The target was a dehydratase from Actinomycetes, or possibly one domain of that enzyme. Its binding site comprised a helical segment with an adjoining glycine- and proline-containing loop, together with a set of strands flanked by loops bearing prolines and basic residues.

Target sequence: MSTKLATPQELLSLGRVELGTSSWVQITQEQVNEFADATGDRQWIHIDTERAKSGPFGGTIVHGYLTLALAPAFLDEVLEIASYDAVLNYGVNKVRFPAPLHVGARVRGHVTLLSAKLRDKGTVEATYGIKYEIEGKDRPPCAAESVYLYQ

Starting minibinder, 90 residues: DDFGDYTNEDNPATRAYIEETAAVVRAFIERLRSPEGPLSTEQMVADWTNFARYFMNEYLKPGSPYYDFFAEAFAELIAILKEKIRRRNQ

Predicted structure:
């Protein structure tokens, strides 16, 4: 399910509504290692595959922030806005990581428009709820409330 | 509520995680006792000790039915790891 709009102003009239569900993505060990290098978060639970096998997770797990970072791609997949001058990933109101996401598992995002409001100078502020799903599991690896500004 | 307190054992999702962790701990103890089980290392001792401290502090309340179970299970797990190292070094 996906949603197509002509302009960001149309978000103002939708109310709370489900925008769509992304395709499945698989997070690879290579991606996790690249994220670790980029951020400096090189904790063994993410990158040391041999150590992780005998640890409490039974294998490496994806960084919580890497999981969160998938949100823009999920949103872009489920919501197309044909015309706007600029978009800013403004912030995250809330985020939780209820379950570990094992490297190699498939994950997708369920995106809901929670609210939209008009700011000064015609800027549209949209708040999206993104609930992540691990294939075959009910407990989400991440839930986030993301805020975008459109001009 | 996707943003509830996921460290509170009254939260059903937290209880599910605690039960999953109990299963993981018991399964690992079984693996360690198996003749085909993994070799124990000082790093494994450190990793499980740190996880036990973290898990007990963040997810469990003293006096809850889960607390005593995990205190005993982690102690058993770590003791097995240490004994396997001791036997190998003889």
């Amino acid at each position: 399910m996906s949603t197509k709009l002509a302009t960001p102003q149309e978000l103002l009239s939708l109310g709370r509504v489900e925008l769509g569900t992304s395709s499945w993505v698989q997070i690879t060990q290579e991606q996790v290692n690249e994220f670790a290098d980029a951020t400096g978060d090189r904790q063994w639970i993410h990158i040391d595959t041999e150590r992780a096998k005998s640890g409490p997770f039974g294998g490496t797990i994806v960084h919580g922030y890497l999981t969160l970072a998938l949100a823009p791609a999920f949103l872009d997949e489920v919501l197309e806005i044909a015309s706007y001058d600029a978009v800013l990933n403004y912030g995250v109101n809330k985020v939780r990581f209820p379950a570990p996401l094992h490297v190699g598992a498939r994950v997708r995002g369920h995106v809901t428009l929670l609210s939209a409001k008009l700011r000064d100078k015609g800027t549209v502020e949209a708040t999206y709820g993104i609930k992540y799903e691990i294939e075959g599991k009910d407990r989400p690896p991440c839930a986030a409330e993301s805020v975008y500004l459109y001009q | 509520d996707d943003f509830g307190d996921y460290t509170n054992e009254d939260n059903p999702a937290t209880r599910a995680y605690i039960e999953e962790t109990a299963a993981v701990v018991r399964a690992f103890i079984e693996r360690l006792r198996s003749p085909e089980g993994p070799l124990s290392t000082e790093q494994m001792v450190a990793d499980w000790t740190n996880f036990a401290r973290y898990f007990m502090n963040e997810y469990l309340k003293p006096g809850s039915p889960y607390y005593d179970f995990f205190a005993e299970a982690f102690a058993e797990l770590i003791a097995i790891l240490k004994e396997k190292i001791r036997r190998r070094n003889q």

All structures and outcomes described here were computational predictions, and none was verified experimentally.

In the starting model, the binder's N-terminal loop lay against the strands. Its Asp2 paired with target Lys131, Phe3 rested on target residues 94–96 and 143–145, and Tyr6 met target Pro98. From the first helix, Tyr17 reached target Arg139 and Phe28 touched target Ser54. The second helix set Gln43, Met44, Asp47, Trp48 and Phe51 against the target region between Trp44 and Phe57. Each trial modified the best design available at the time, termed the parent sequence.

In trial 1, the binder was altered by Y17F, V24F, E30A and T49S, and its predicted grip on the target stayed about as it was. Phe17 retained the tyrosine's contact with target Arg139 and added Pro100, suggesting that the hydroxyl was dispensable. Val24 had only grazed target Pro56, whereas the larger Phe24 lay against Pro56 and Gly58. Binder positions 30 and 49 made no stable contact. The added packing brought no evident benefit, and the parent sequence was retained.

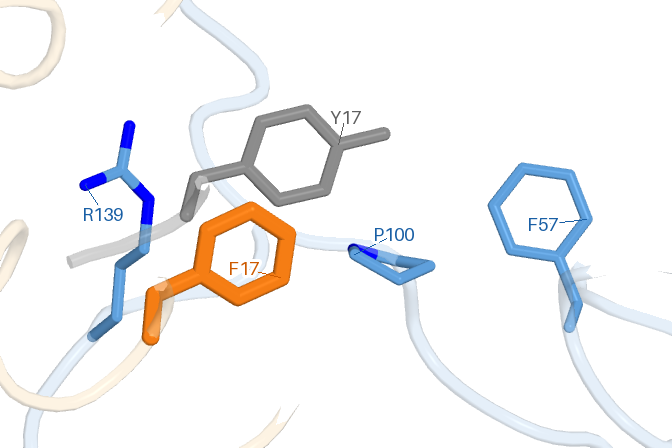
Y17F, with the old side chain in gray, the new one in orange, and target Phe57, Pro100 and Arg139 in blue. These views use one predicted model apiece and draw its polar contacts as dashes; the description keeps to bonds found in a majority of the models.

In trial 2, the Y6F and Y54W variant was predicted to perform on par with the parent sequence. Like the tyrosine, binder Phe6 lay on target Pro98, and it also met Arg139 and Pro140. Its hydrogen bond to Arg139 used the binder backbone and so required no hydroxyl. Neither aromatic residue at binder position 54 engaged the target. The mutations were not kept.

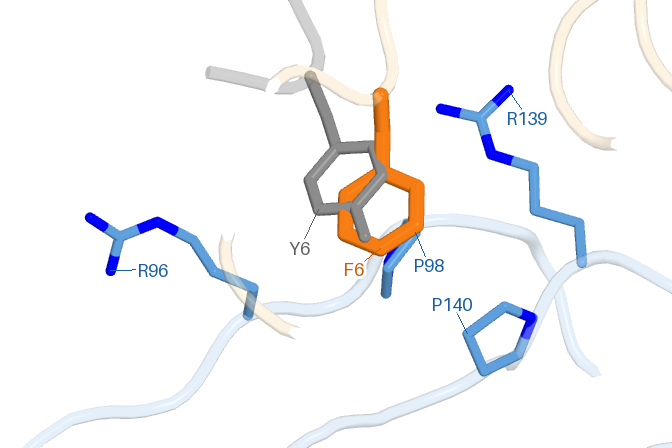
Y6F beside target Arg96, Pro98, Arg139 and Pro140.

With Y6F, Y17F, W48F and G63S in trial 3, the binder was predicted to bind far more loosely. It could not be placed reliably on the target and was discarded. Y6F and Y17F had each been tolerated earlier, which directed suspicion to the other mutations. Binder Trp48 had covered target Gly55 and Pro56 while hydrogen bonding to the Ser54 backbone, and phenylalanine lacks the indole NH needed for that bond. This was a plausible cause, although replacing Gly63, which had no stable target contact, could also have strained a binder loop.

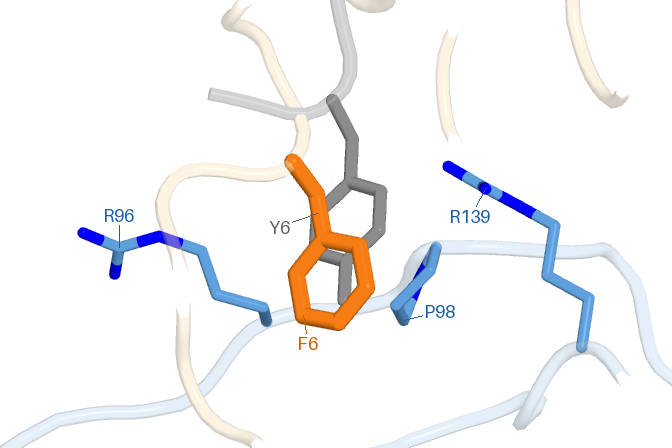
Y6F with target Arg96, Pro98 and Arg139.

In trial 4, the F3E and Q43D mutations decreased the binder's predicted affinity. Glu3 gave up the phenylalanine's broad contact with the strands and merely brushed target Arg16. Asp43 preserved the glutamine's packing against target Arg51 and added a salt bridge. The new charge pair apparently could not compensate for losing an aromatic anchor, and the parent sequence stood.

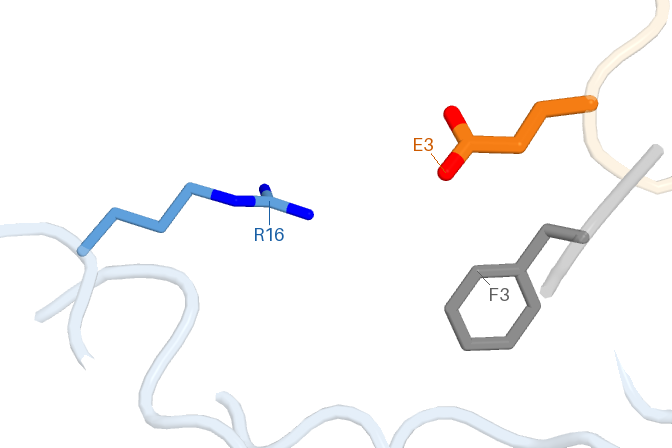
F3E near target Arg16, with the old binder superimposed on the new pose.

Trial 5 altered the first helix by Y17F and T21Y, and the modelled grip was thereby tightened. Phe17 again added target Pro100 to its contact with Arg139. Thr21 had made no stable contact, but the longer Tyr21 hydrogen bonded to the backbone of target Pro56. Because Y17F had appeared in a neutral variant, Tyr21 was the likelier contributor, although it was not tested alone. Both mutations were carried forward.

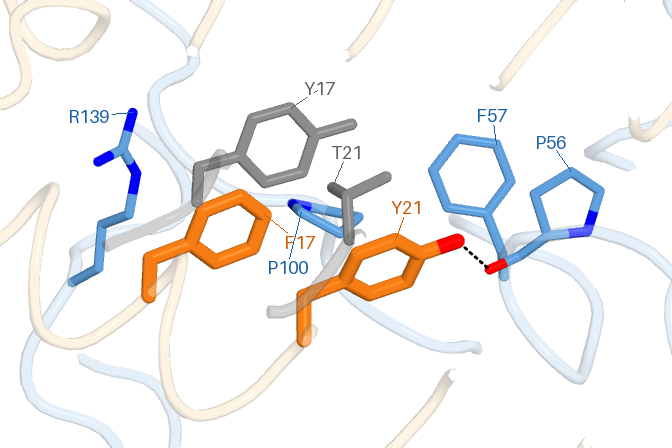
Y17F and T21Y with target Pro56, Phe57, Pro100 and Arg139.

In trial 6, the G4D, D10N, V24R and F74R variant performed better than the parent sequence in the predictions. Where Val24 had lacked a persistent contact, Arg24 hydrogen bonded to the backbones of target Pro56 and Phe57. Arginine's reach and multiple donors suit the exposed carbonyls of such a loop. Binder Tyr21 exchanged its bond to Pro56 for packing against Phe57. Binder Tyr6 and Phe17 gained contacts with target Arg96 and Ala99, respectively, while Phe28 left target Ser54. The other mutated positions showed no stable contact in this model, so Arg24 offered the most direct, though unproven, explanation. All four mutations entered the parent sequence.

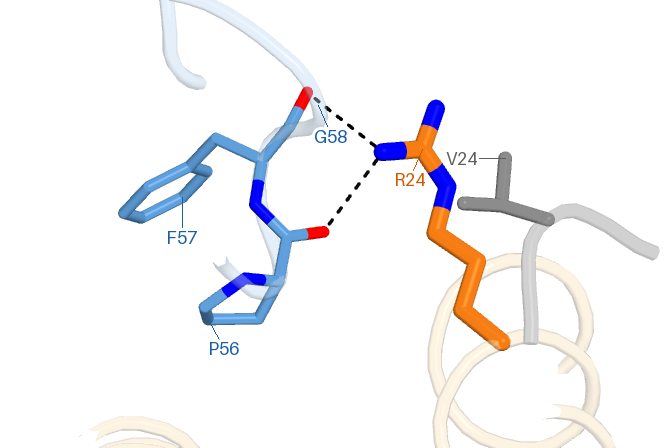
V24R beside target Pro56, Phe57 and Gly58.

With Y6F and P62E in trial 7, the binder was expected to bind much like the parent sequence. Phe6 kept the contacts with target Arg96 and Pro98 and the backbone hydrogen bond to Arg139, while its packing shifted from Arg139 to Pro140. Binder loop position 62 stayed out of contact. The two rings again seemed interchangeable, and neither mutation was adopted.

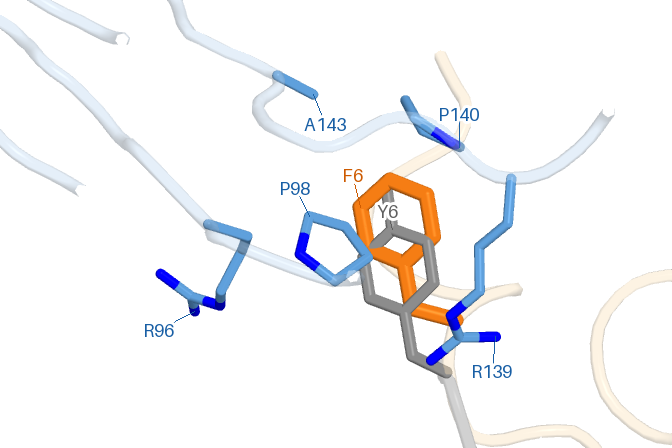
Y6F among target Arg96, Pro98, Arg139, Pro140 and Ala143.

In trial 8, N8S, R24F, R33E and F70M sharply decreased the computed affinity. No reliable binding arrangement emerged, and the variant was dropped. Of the replaced residues, only Arg24 had consistently touched the target, through hydrogen bonds that a phenyl ring cannot donate. However, Phe24 had been tolerated in trial 1, so the size of the loss may also have reflected effects of the other mutations on the binder's own structure.

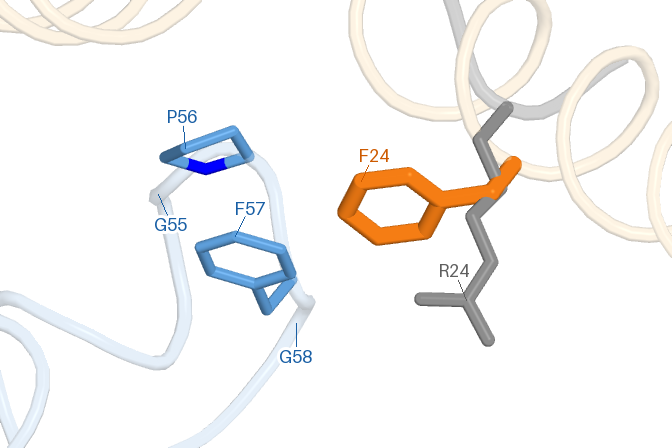
R24F with target Gly55, Pro56, Phe57 and Gly58.

Trial 9 altered the binder by T7N and A22V, which tightened its predicted hold. In the N-terminal loop, Asn7 formed a hydrogen bond to target Arg139 that Thr7 had not made, perhaps because the amide reaches farther than the hydroxyl. Meanwhile, binder Thr14 lost its own bond to Arg139, and Tyr6 ceased packing against target Arg96 and Arg139. Position 22 in the first helix had no stable contact before or after. The contacts were thus rearranged and only partly explained the gain. Both mutations were kept.

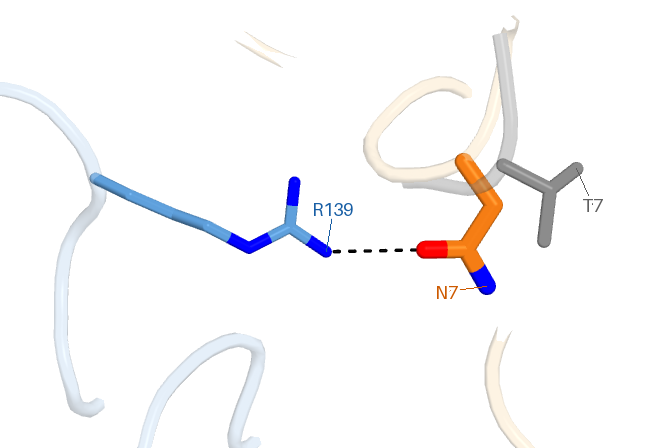
T7N beside target Arg139.

In trial 10, the F17P and R24V variant was predicted to perform far worse than the parent sequence. Its position on the target was uncertain, and it was not retained. Binder Phe17 had rested on target Ala99, Pro100 and Arg139. Proline removed that ring and, lacking a backbone NH, probably disturbed the first helix. Valine also could not reproduce the bonds from Arg24 to the target loop, and the two effects could not be separated.

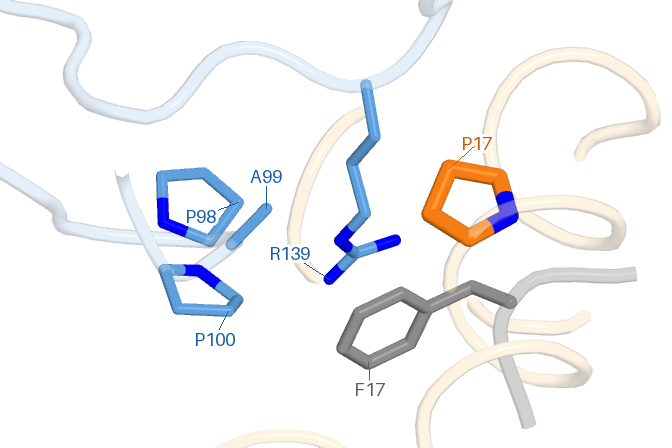
F17P with target Pro98, Ala99, Pro100 and Arg139.

With D1G, Y6D, L39E and E58A in trial 11, modelled binding was about as tight as that of the parent sequence. Asp6 lost the tyrosine's packing against target Pro98, Pro140 and Ala143 and its backbone bond to Arg139. Gly1 lost a glancing contact with target Lys94, and binder positions 39 and 58 remained uninvolved. New contacts from binder Ala13 to target Asp138 and from binder Thr14 to target Arg139 may have compensated. A ring at position 6 therefore appeared nonessential, but the parent sequence was left unchanged.

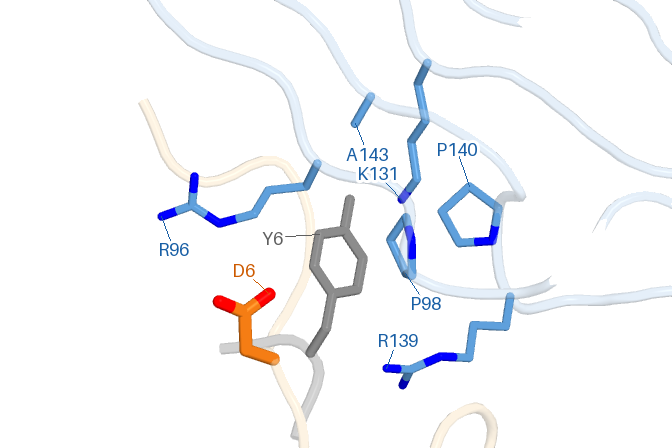
Y6D among target Arg96, Pro98, Lys131, Arg139, Pro140 and Ala143.

In trial 12, N7H and D47L greatly decreased the predicted affinity. The variant yielded no dependable complex and was set aside. Binder Asp47 had lain against target Trp44 and formed a salt bridge with Arg51, a pairing unavailable to the nonpolar leucine. Binder Asn7 had hydrogen bonded to target Arg139. Since earlier designs had docked without that bond, loss of the carboxylate was the more likely cause, although a poor fit of His7 remained possible.

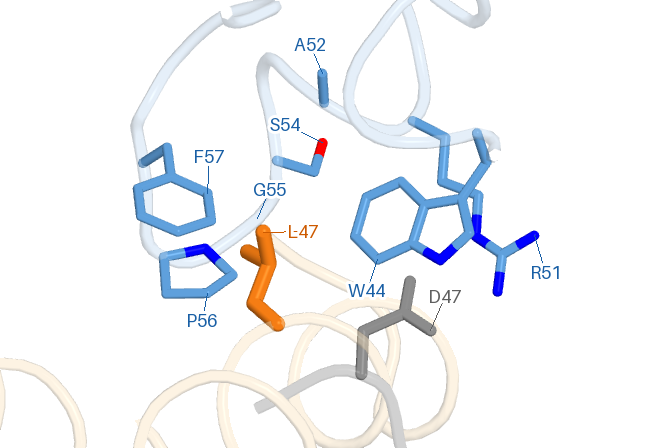
D47L, with the variant superimposed on the earlier pose, near target Trp44, Arg51, Ser54, Pro56 and Phe57.

Trial 13 altered the binder by D1T and F17L, and its computed grip was loosened. Leu17 still touched target Arg139 but no longer reached Ala99 or Pro100, suggesting that a flat ring covered this surface better than a branched chain. Thr1 lost the marginal contact with target Lys94. Binder Thr14 replaced Asn7 as a hydrogen-bonding partner of Arg139, and binder Tyr59 settled against target Pro98. Neither mutation was carried forward.

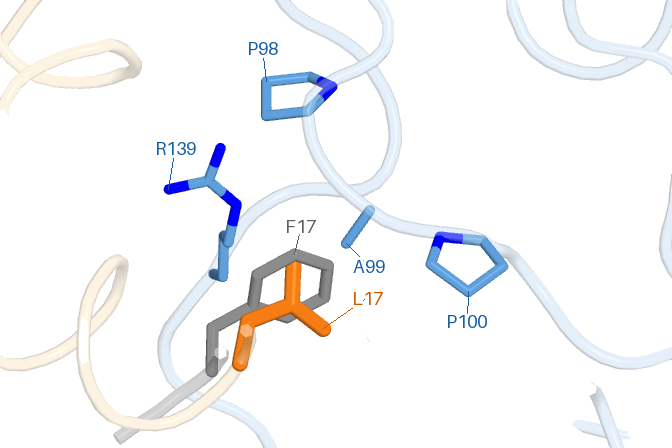
F17L beside target Pro98, Ala99, Pro100 and Arg139.

In trial 14, the D1L and Y6F variant performed on par with the parent sequence in the predictions. Whereas Asp1 had skimmed target Lys94, Leu1 lay against target Gly129, Lys131 and Ala143. Phe6 preserved the tyrosine's contacts and added target Arg96. The extra contacts gave no advantage, possibly because a mobile chain end gains little from packing, and the parent sequence was retained.

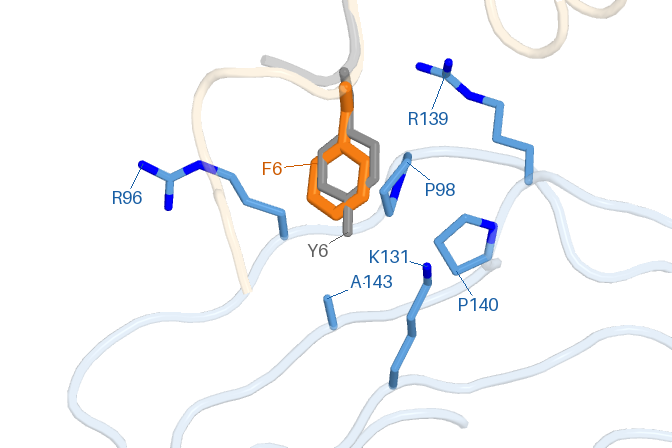
Y6F with target Arg96, Pro98, Lys131, Arg139, Pro140 and Ala143.

With Q43F and D47I in trial 15, the binder was predicted to bind far more loosely. Phe43 kept the contact with target Arg51 and added Trp44. Ile47 touched target Trp44 and Pro56, but the salt bridge to Arg51 was gone, as was the bond from binder Arg24 to the Pro56 backbone. Binder Ala13 and Met44 gained contacts with target Asp138 and Ser54, respectively. Together with trial 12, this suggested that hydrophobic packing could not replace the charge of Asp47, although neither trial isolated it. The variant was discarded.

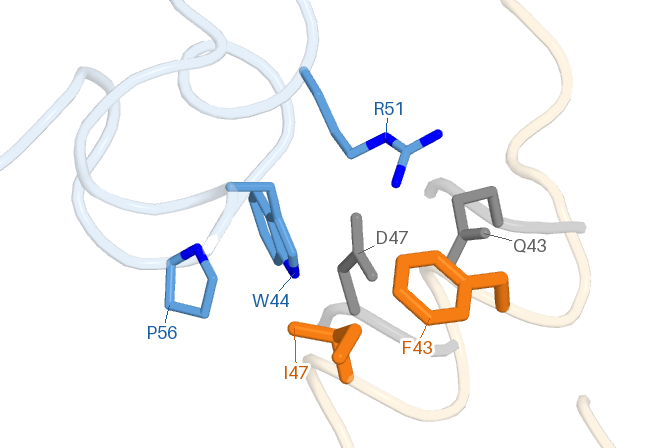
D47I and Q43F with target Trp44, Arg51 and Pro56.

The best design overall came from trial 9 and carried G4D, T7N, D10N, Y17F, T21Y, A22V, V24R and F74R. It was predicted to bind far better than the starting design, with a confidently modelled interface. In its final model, binder Asp4 formed salt bridges with target Lys94 and Arg96, which had not been evident when the mutation was introduced, and binder Tyr59 hydrogen bonded to the target Pro98 backbone.

Final sequence: DDFDDYNNENNPATRAFIEEYVARVRAFIERLRSPEGPLSTEQMVADWTNFARYFMNEYLKPGSPYYDFFAEARAELIAILKEKIRRRNQ

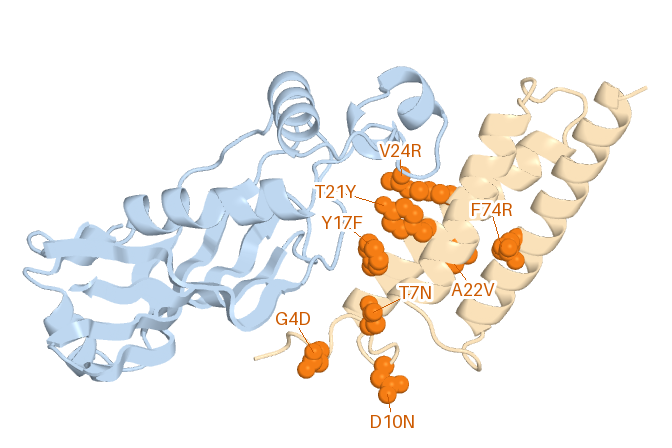
The whole final complex, with the target in pale blue, the binder in pale orange and side chains that differ from the start as orange spheres.

Overall, the predictions favored a binder that combined aromatic packing with well-placed polar groups. The preferred rings were Phe3 on the target strands, Phe17 on target Ala99, Pro100 and Arg139, and Tyr21, Trp48 and Phe51 around target Pro56 and Phe57. Hydrogen bonds ran from Arg24 and Trp48 to the target backbone in and beside that loop, and from Asn7 to target Arg139. Acidic side chains faced basic ones, most notably Asp47 opposite target Arg51, with Asp2 and Asp4 near the strands. Binder positions 1 and 6 tolerated varied chemistry. The predictions argued against a charge at position 3, proline or leucine at 17, and hydrophobic residues at 47, and against giving up the donors at 24 and 48, with the caveat that each of these changes was tested alongside others.